# Designing a minibinder against an HxlR-family regulator

The target is an HxlR-family transcriptional regulator from Actinomycetes.

Target sequence: MDTALEGASPSWAATYRRDCPSRTVIEVLANKWALYVLGALRRYDRPMRFNELRRLLDGITQKMLTQTLRALERDGLVSRTVYPTVPPRVEYGLTELGVGAGQLTSAIAEWSAENAQKIATARRAFDGRATVEPAPLQ

Starting minibinder, 65 residues: SLFDRFVKDPDLDPEMYSRLRRAAEIYVAAGGKNLTEADKAEIFNLLKGNDYLYDLLEDYAKMLQ

The two are predicted to dock like this:
Amino acid sequence: MDTALEGASPSWAATYRRDCPSRTVIEVLANKWALYVLGALRRYDRPMRFNELRRLLDGITQKMLTQTLRALERDGLVSRTVYPTVPPRVEYGLTELGVGAGQLTSAIAEWSAENAQKIATARRAFDGRATVEPAPLQ
Amino acid sequence: SLFDRFVKDPDLDPEMYSRLRRAAEIYVAAGGKNLTEADKAEIFNLLKGNDYLYDLLEDYAKMLQ
């Protein structure tokens, strides 16, 4: 009797458990390259080649983009299609699930655009404080 | 060479470069559209597991046209 009640967890704690189903979404949000890939595929709304994505994602290495696309494909957010041409053509697109996750990237981008100047102001204030020492007490 | 002038990527390590160069040689020697099934299989084996190399060979083939 008491064991069944002890198995129930507060709903607010369930999101952060290692075995929580929502952990995949948290891992995507914590990986900037995954967010940028989802954002690019959502923004351009068409399948893209590896090199198209790499050129859009300034600063990403080939190794990092490979790892990111594999993780997104493994999580069911990105589809990889191989066309049997010579040479073969490989394209990446959003799955239906990936479109849903891409809406989160849009919300992040919108918030960032709305608040970019406030963040820049806060950074300048912080950086200015770091170079100014308080006057000594007498 | 033309291939060496085409491929300028600091992320392309020597092993990947060698595989891509060999695949490009097979493609060019066959005239692009006259690849045998053996040639296609060898190109696939050289490039498999690396979608970046597929893209580079496709871009090189387009440049040659």
């Amino acid at each position: 009797m008491d064991t069944a009640l002890e198995g129930a967890s507060p709903s607010w704690a369930a999101t952060y458990r290692r075995d929580c189903p929502s952990r995949t979404v948290i891992e995507v949000l914590a990986n900037k390259w995954a967010l940028y890939v989802l954002g690019a595929l959502r923004r351009y709304d068409r399948p893209m080649r590896f090199n198209e994505l790499r050129r859009l994602l300034d600063g990403i290495t080939q190794k990092m983009l490979t790892q990111t696309l594999r993780a997104l494909e493994r999580d069911g957010l990105v589809s990889r299609t191989v066309y049997p041409t010579v040479p073969p053509r490989v394209e990446y697109g959003l799955t239906e699930l990936g479109v849903g996750a891409g809406q989160l990237t849009s919300a992040i981008a919108e918030w960032s655009a709305e608040n970019a100047q406030k963040i820049a102001t806060a950074r300048r204030a912080f950086d200015g404080r770091a170079t100014v020492e308080p006057a000594p007490l007498q | 060479s033309l291939f060496d002038r085409f491929v300028k990527d600091p992320d392309l390590d020597p092993e990947m470069y060698s595989r891509l160069r060999r695949a490009a040689e097979i493609y060019v020697a066959a005239g692009g559209k006259n690849l045998t099934e053996a040639d296609k299989a060898e190109i696939f084996n050289l490039l498999k597991g690396n979608d970046y190399l597929y893209d580079l060979l496709e871009d090189y083939a387009k440049m040659l046209q």

The target's site includes helical residues Phe50, Asn51, Arg54 and Gln62, with Arg49 in an adjoining loop. Its strands carry Arg80, Val82, Arg89, Val90 and Tyr92, and a loop presents Val86, Pro87 and Pro88. Positive charge thus lies beside nonpolar surface, and the starting binder meets both mainly through helix 4.

All structures and binding effects here are computational predictions, with no experimental measurements behind them. Each round modifies the template, the best design so far.

1. Q: Does changing binder aspartate 11 to tyrosine, aspartate 39 to glutamine and tyrosine 54 to phenylalanine sacrifice binding strength?
A: No, predicted strength improves. Loop position 11 gives up its salt bridge to target Arg54 and now only grazes target Gln62, while binder Asp55 loses its bridge to target Arg49. In helix 4, Phe54 still rests against target Pro88 and Val90, nonpolar partners that may suit a ring without a hydroxyl. Position 39 in helix 3 makes no lasting contact either way. The contacts leave the gain largely unexplained, but all three substitutions enter the template.

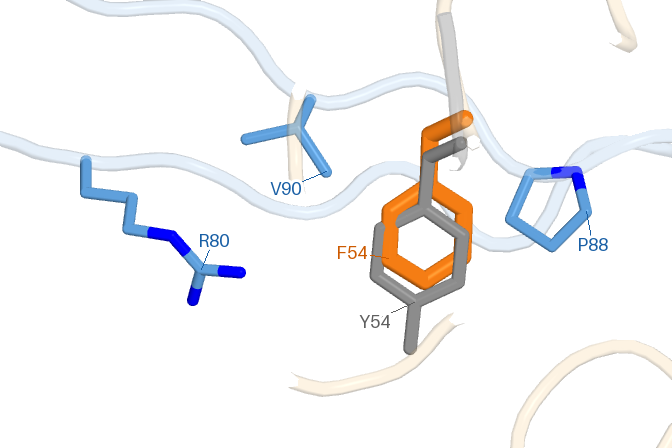
Binder tyrosine 54 to phenylalanine, with the old side chain gray, the new one orange, and target Arg80, Pro88 and Val90 blue. These views use one predicted model apiece and draw its polar contacts as dashes; the text counts only contacts that most of the models share.

2. Q: Can a binder with tyrosine 11 changed to phenylalanine and phenylalanine 44 to serine out-bind the template?
A: No, it is predicted to fall short. Position 11 loses its faint contact with target Gln62, and position 44 in helix 3 no longer brushes target Val82 and Pro88. Small, polar serine may leave that patch exposed. The template stays.

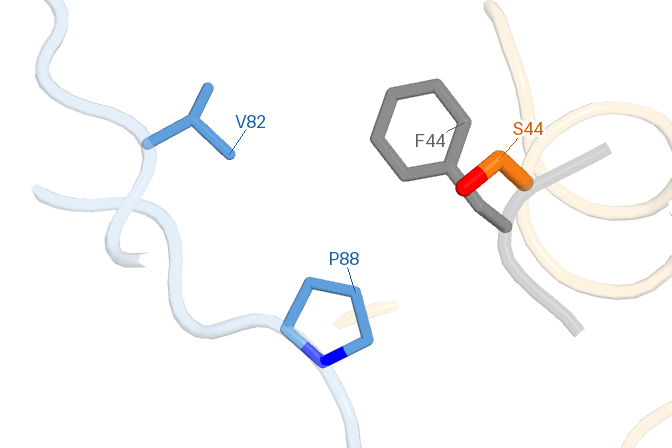
Binder phenylalanine 44 to serine, with target Val82 and Pro88.

3. Q: Is the binder stronger or weaker after changing tyrosine 11 to leucine, aspartate 55 to threonine and glutamate 58 to aspartate?
A: Far weaker, by prediction. In the template's helix 4, Asp55 hydrogen-bonds to the backbone of target Phe50 and Asn51, while Glu58 pairs with target Arg49 and Arg89. Removing one acid and shortening the other plausibly disrupts this network, but the variant cannot be placed reliably, so its contacts are unknown. Nothing is kept.

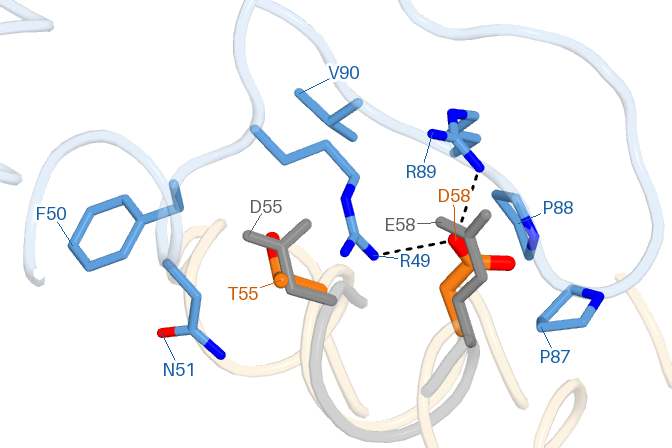
Binder aspartate 55 to threonine and glutamate 58 to aspartate, with target Arg49, Phe50, Asn51 and Arg89.

4. Q: Consider lysine 40 to phenylalanine, leucine 57 to valine and glutamate 58 to leucine in the binder. Worth it?
A: Probably not; binding is predicted to fall sharply. Position 40 in helix 3 moves from target Val86 to Pro84 and Pro88, and binder Val57 stays against target Pro87. Binder Leu58 lies against target Arg49, Pro87 and Arg89 but cannot form salt bridges, a likely cost that this round does not isolate. The template stands.

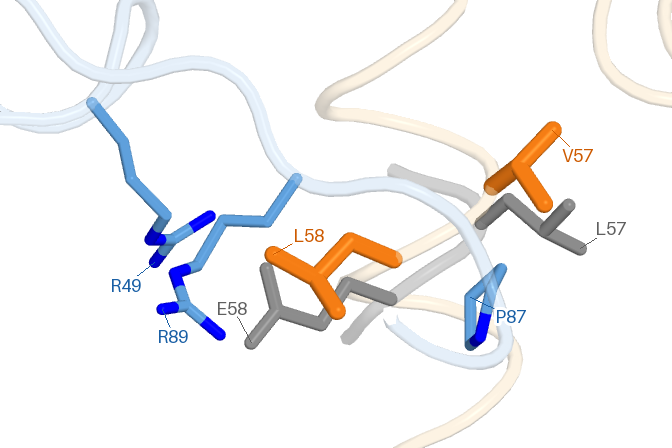
Binder glutamate 58 to leucine and leucine 57 to valine, with target Arg49, Pro87 and Arg89.

5. Q: Does changing tyrosine 27 to methionine, leucine 57 to methionine and aspartate 59 to asparagine reduce the binder's affinity?
A: Yes, computed affinity drops steeply. Met27 in helix 2 still meets target Val86 and Pro87, and Met57 in helix 4 keeps the same proline. However, target Arg49 loses its salt bridge to binder position 59 and its backbone hydrogen bond with binder Asp55. These losses may outweigh new packing between binder Phe44 and target Pro88. The substitutions are dropped.

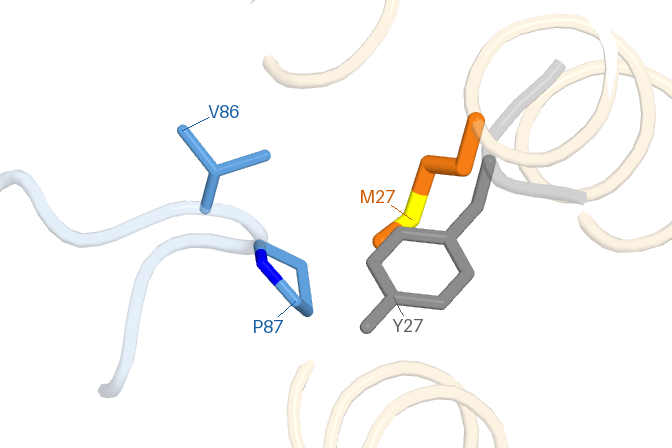
Binder tyrosine 27 to methionine, with target Val86 and Pro87.

6. Q: Does changing binder aspartate 51 to methionine and tyrosine 52 to serine sacrifice binding strength?
A: Yes, much of the predicted strength is lost. Early in the template's helix 4, Asp51 forms a salt bridge with target Arg80 and a hydrogen bond with target Tyr92, while its neighbour Tyr52 covers target Phe50 and Gln62. Methionine lacks the charge and serine the bulk, which may be why no dependable bound structure emerges. The template is unchanged.

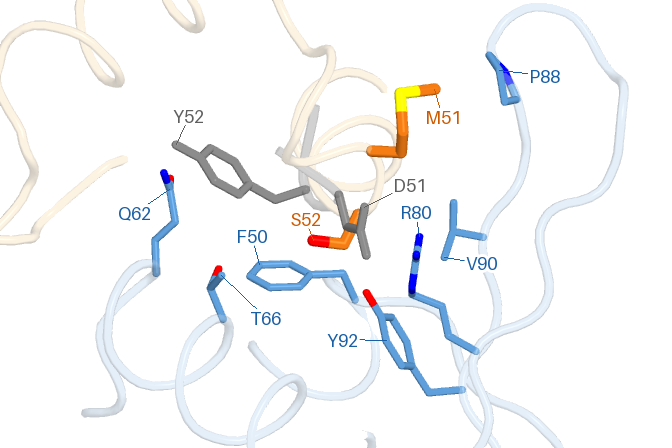
Binder aspartate 51 to methionine and tyrosine 52 to serine, with target Phe50, Gln62, Arg80 and Tyr92.

7. Q: Can a binder with leucine 2 changed to alanine, phenylalanine 54 to methionine and leucine 57 to phenylalanine out-bind the template?
A: No, its modelled binding falls short. Binder Met54 keeps target Val90 but loses Pro88, which binder Phe57 and Leu47 now reach. Binder Tyr27 leaves target Pro87, and position 2 in helix 1 remains outside the interface. Losing the ring at 54 may be costly, though the effects are entangled. None carries forward.

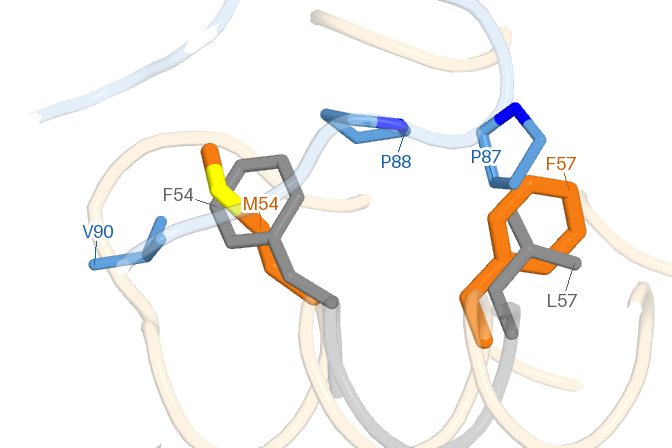
Binder phenylalanine 54 to methionine and leucine 57 to phenylalanine, with target Pro87, Pro88 and Val90.

8. Q: Is the binder stronger or weaker after changing isoleucine 43 to valine and alanine 61 to glycine?
A: Weaker, the prediction says. Position 43 in helix 3 loses a marginal contact with target Pro88, and position 61 in helix 4 no longer meets target Pro87. Both substitutions remove nonpolar surface, and glycine may also loosen the helix. The template remains.

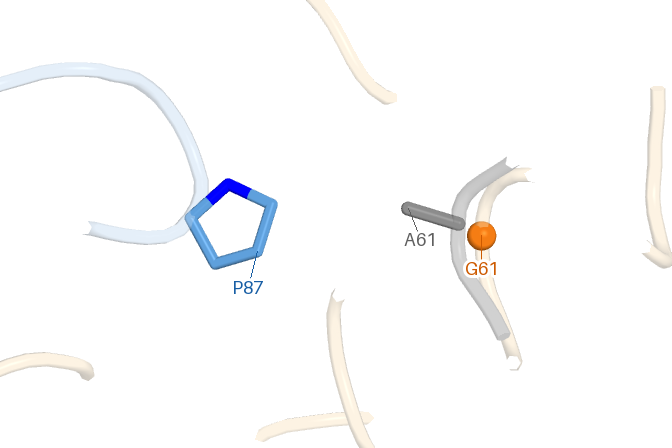
Binder alanine 61 to glycine, with target Pro87.

9. Q: Is it worth changing binder tyrosine 11 to serine, aspartate 55 to leucine and glutamate 58 to aspartate?
A: Probably not; a large fall in binding is expected. As in round 3, the complex is too uncertain to inspect. Leucine's side chain cannot accept hydrogen bonds from the target backbone, and a shorter acid may reach target Arg49 and Arg89 poorly. Both rounds alter the same three positions, so blame cannot be divided. Nothing is retained.

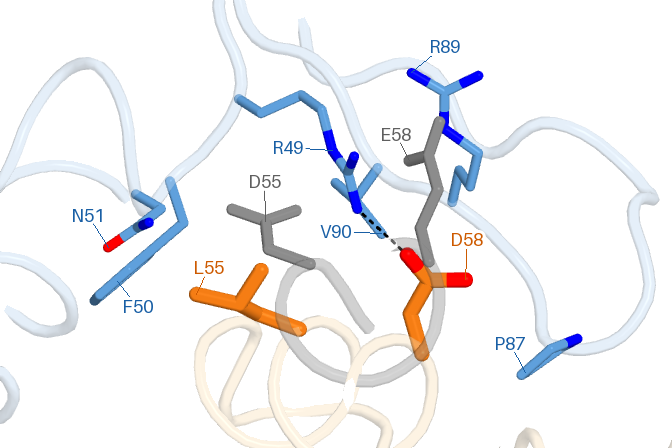
Binder aspartate 55 to leucine and glutamate 58 to aspartate, with target Arg49, Phe50, Asn51 and Arg89.

10. Q: Does changing tyrosine 52 to leucine and leucine 57 to phenylalanine reduce the binder's affinity?
A: No, predicted affinity increases. Binder Leu52 keeps target Phe50 and Gln62 and adds Asn51, while binder Phe57 spans target Pro87 and Pro88; aromatic faces generally suit proline rings. Binder Leu47 also gains target Pro88, and binder Asn50 hydrogen-bonds to target Gln62. Phe57 makes the same contacts in round 7's loss, so the accompanying substitutions appear to matter. Both join the template.

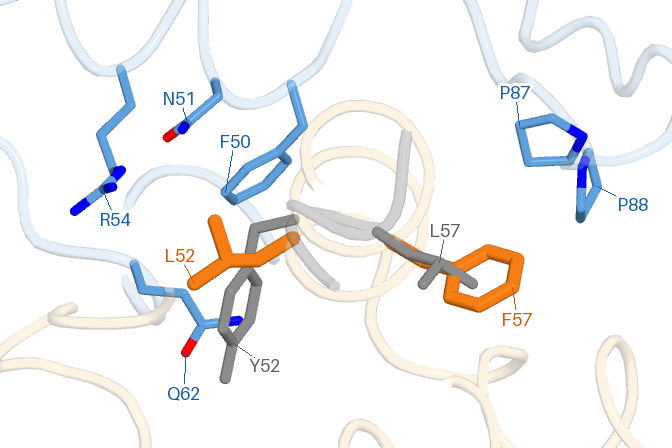
Binder tyrosine 52 to leucine and leucine 57 to phenylalanine, with target Phe50, Asn51, Gln62, Pro87 and Pro88.

11. Q: Does changing binder leucine 35 to phenylalanine, aspartate 55 to tryptophan and lysine 62 to tyrosine sacrifice binding strength?
A: Yes, computed strength falls heavily. Binder loop residue 35 still meets target Val86, and binder Tyr62 removes a positive charge near target Arg89. Yet binder Trp55 merely leans on target Asn51, without the former hydrogen bonds, and binder Asp59 loses its bridge to target Arg49. The polar losses probably dominate, and the template stays.

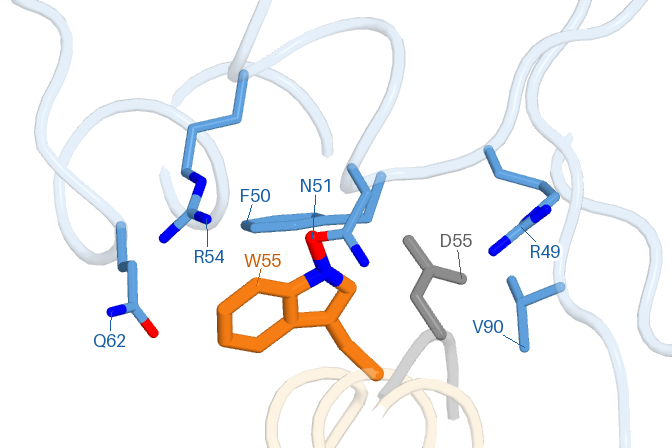
Binder aspartate 55 to tryptophan, with target Arg49, Phe50 and Asn51.

12. Q: Can a binder with leucine 47 changed to isoleucine, aspartate 51 to tyrosine and leucine 52 to valine out-bind the template?
A: No, it is predicted to fall far short, with no trustworthy placement on the target. Tyrosine cannot replace the salt bridge to target Arg80. Isoleucine and valine branch near the backbone and may fit less well than the helical leucines against target Pro88 and Phe50, respectively. All three are discarded.

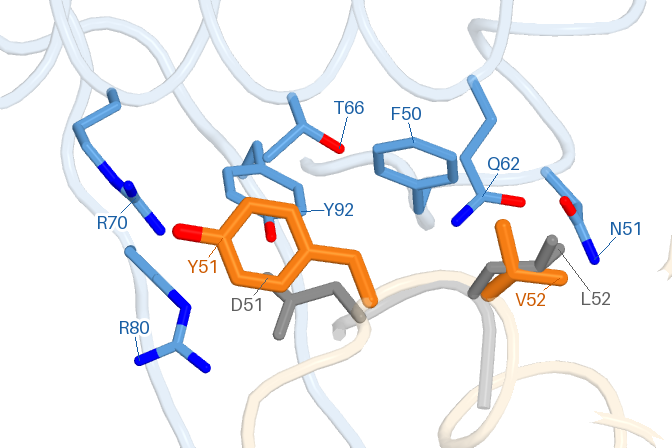
Binder aspartate 51 to tyrosine and leucine 52 to valine, with target Phe50, Asn51, Gln62, Arg80 and Tyr92.

13. Q: Is the binder stronger or weaker after changing proline 10 to alanine, methionine 16 to glycine and tyrosine 27 to phenylalanine?
A: Stronger, by prediction. Loop position 10 and position 16 in helix 2 have no persistent target contact before or after. Binder Phe27 meets target Val86 just as tyrosine does, and binder Asp51 loses its packing against target Tyr92 but keeps the hydrogen bond. These contacts do not explain the gain. The variant becomes the template.

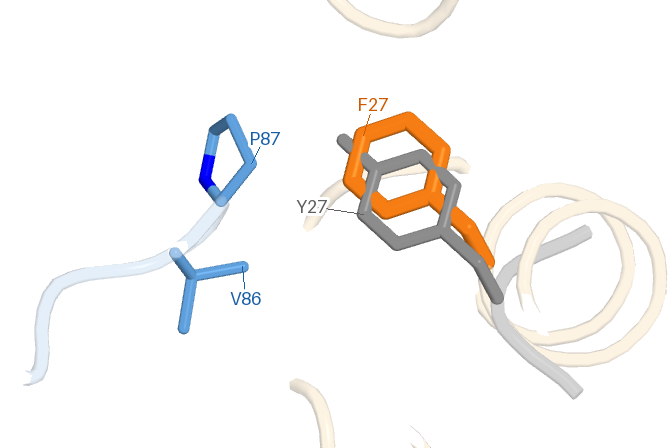
Binder tyrosine 27 to phenylalanine, with target Val86 and Pro87.

14. Q: Take alanine 10 to tryptophan, leucine 35 to glutamate and glutamate 58 to tyrosine in the binder. Worth it?
A: Probably not; predicted binding is much poorer, and the bound arrangement is uncertain. Position 10 has no contact to lose, but charge at 35 likely suits target Val86 poorly, and tyrosine at 58 cannot form salt bridges with target Arg49 and Arg89. The template holds.

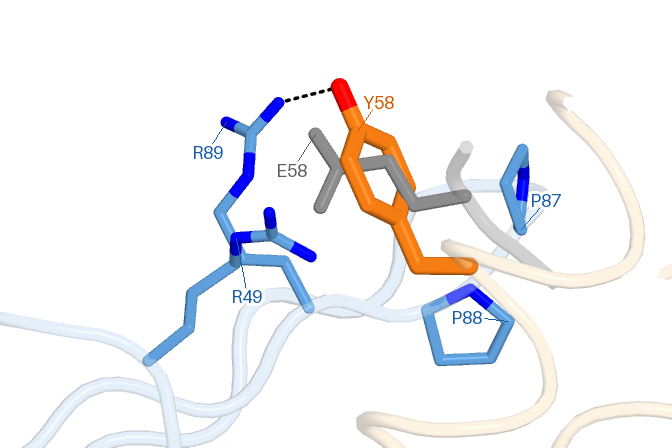
Binder glutamate 58 to tyrosine, with target Arg49, Pro87 and Arg89.

15. Q: Does changing phenylalanine 27 to leucine, phenylalanine 44 to isoleucine and leucine 47 to methionine reduce the binder's affinity?
A: Yes, modelled affinity decreases. Binder Leu27 only skims target Val86, and binder Met47 scarcely reaches target Pro88. Binder position 44 leaves target Val82 for Pro88, joined there by binder Ile43. Extra packing on that proline apparently fails to offset the losses. None is kept.

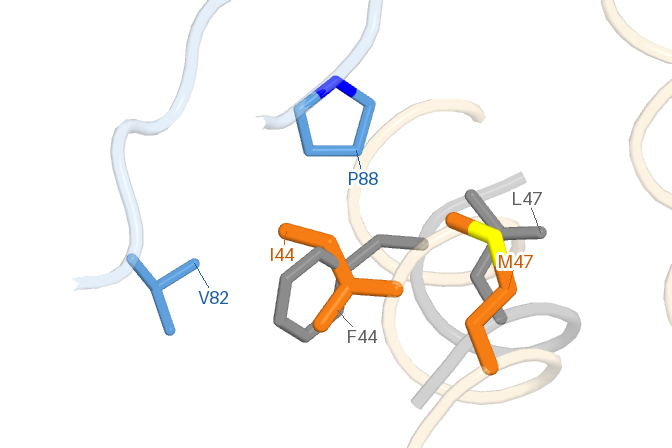
Binder phenylalanine 44 to isoleucine and leucine 47 to methionine, with target Val82 and Pro88.

16. Q: Does changing binder aspartate 51 to phenylalanine and leucine 52 to tryptophan sacrifice binding strength?
A: Yes, the predicted loss is large, and no reliable complex results. Phenylalanine cannot reproduce the polar links to target Arg80 and Tyr92, and tryptophan may crowd target Phe50. Rounds 6 and 12 also implicate binder Asp51, although position 52 always changes with it. The template is retained.

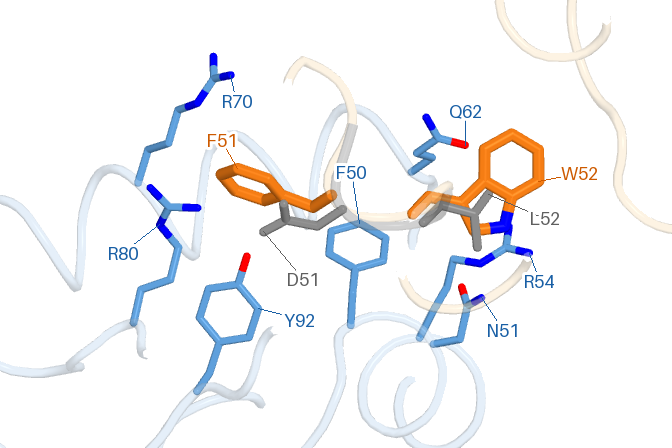
Binder aspartate 51 to phenylalanine and leucine 52 to tryptophan, with target Phe50, Gln62, Arg80 and Tyr92.

The best design combines the substitutions of rounds 1, 10 and 13. It is predicted to bind far better than the starting design, with a confidently modelled interface.

Final sequence: SLFDRFVKDAYLDPEGYSRLRRAAEIFVAAGGKNLTEAQKAEIFNLLKGNDLLFDLFEDYAKMLQ

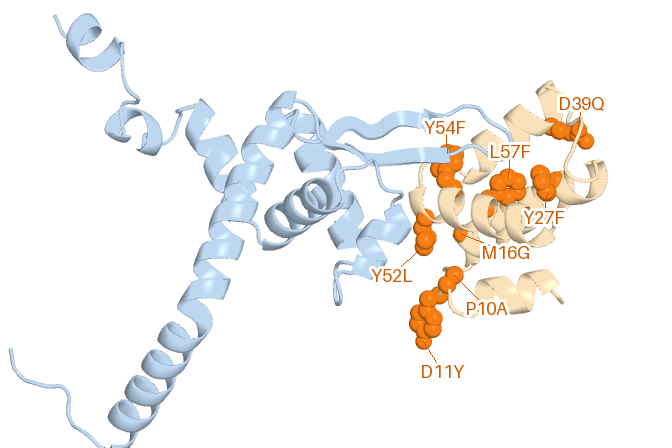
The final complex, with the target pale blue, the binder pale orange and side chains that differ from the start as orange spheres.

What does this target want from a binder? Because substitutions always come in groups here, each position's role is an inference. The predictions favor acids along binder helix 4: Asp51 for target Arg80 and Tyr92, Asp55 for the backbone of target Phe50 and Asn51, Glu58 for target Arg49 and Arg89, and Asp59 for target Arg49.

They also favor nonpolar packing around those acids. Binder Leu52 meets target Phe50, while binder Leu47, Phe54, Phe57 and Ala61 together cover target Pro87, Pro88 and Val90. Binder Phe27, Leu35 and Lys40 rest against target Val86, and binder Phe44 reaches target Val82.

The predictions argue against trimming that packing, as with serine at 44 or glycine at 61. Above all, they argue against replacing the four acids, since every round that alters one shows a large loss in predicted binding.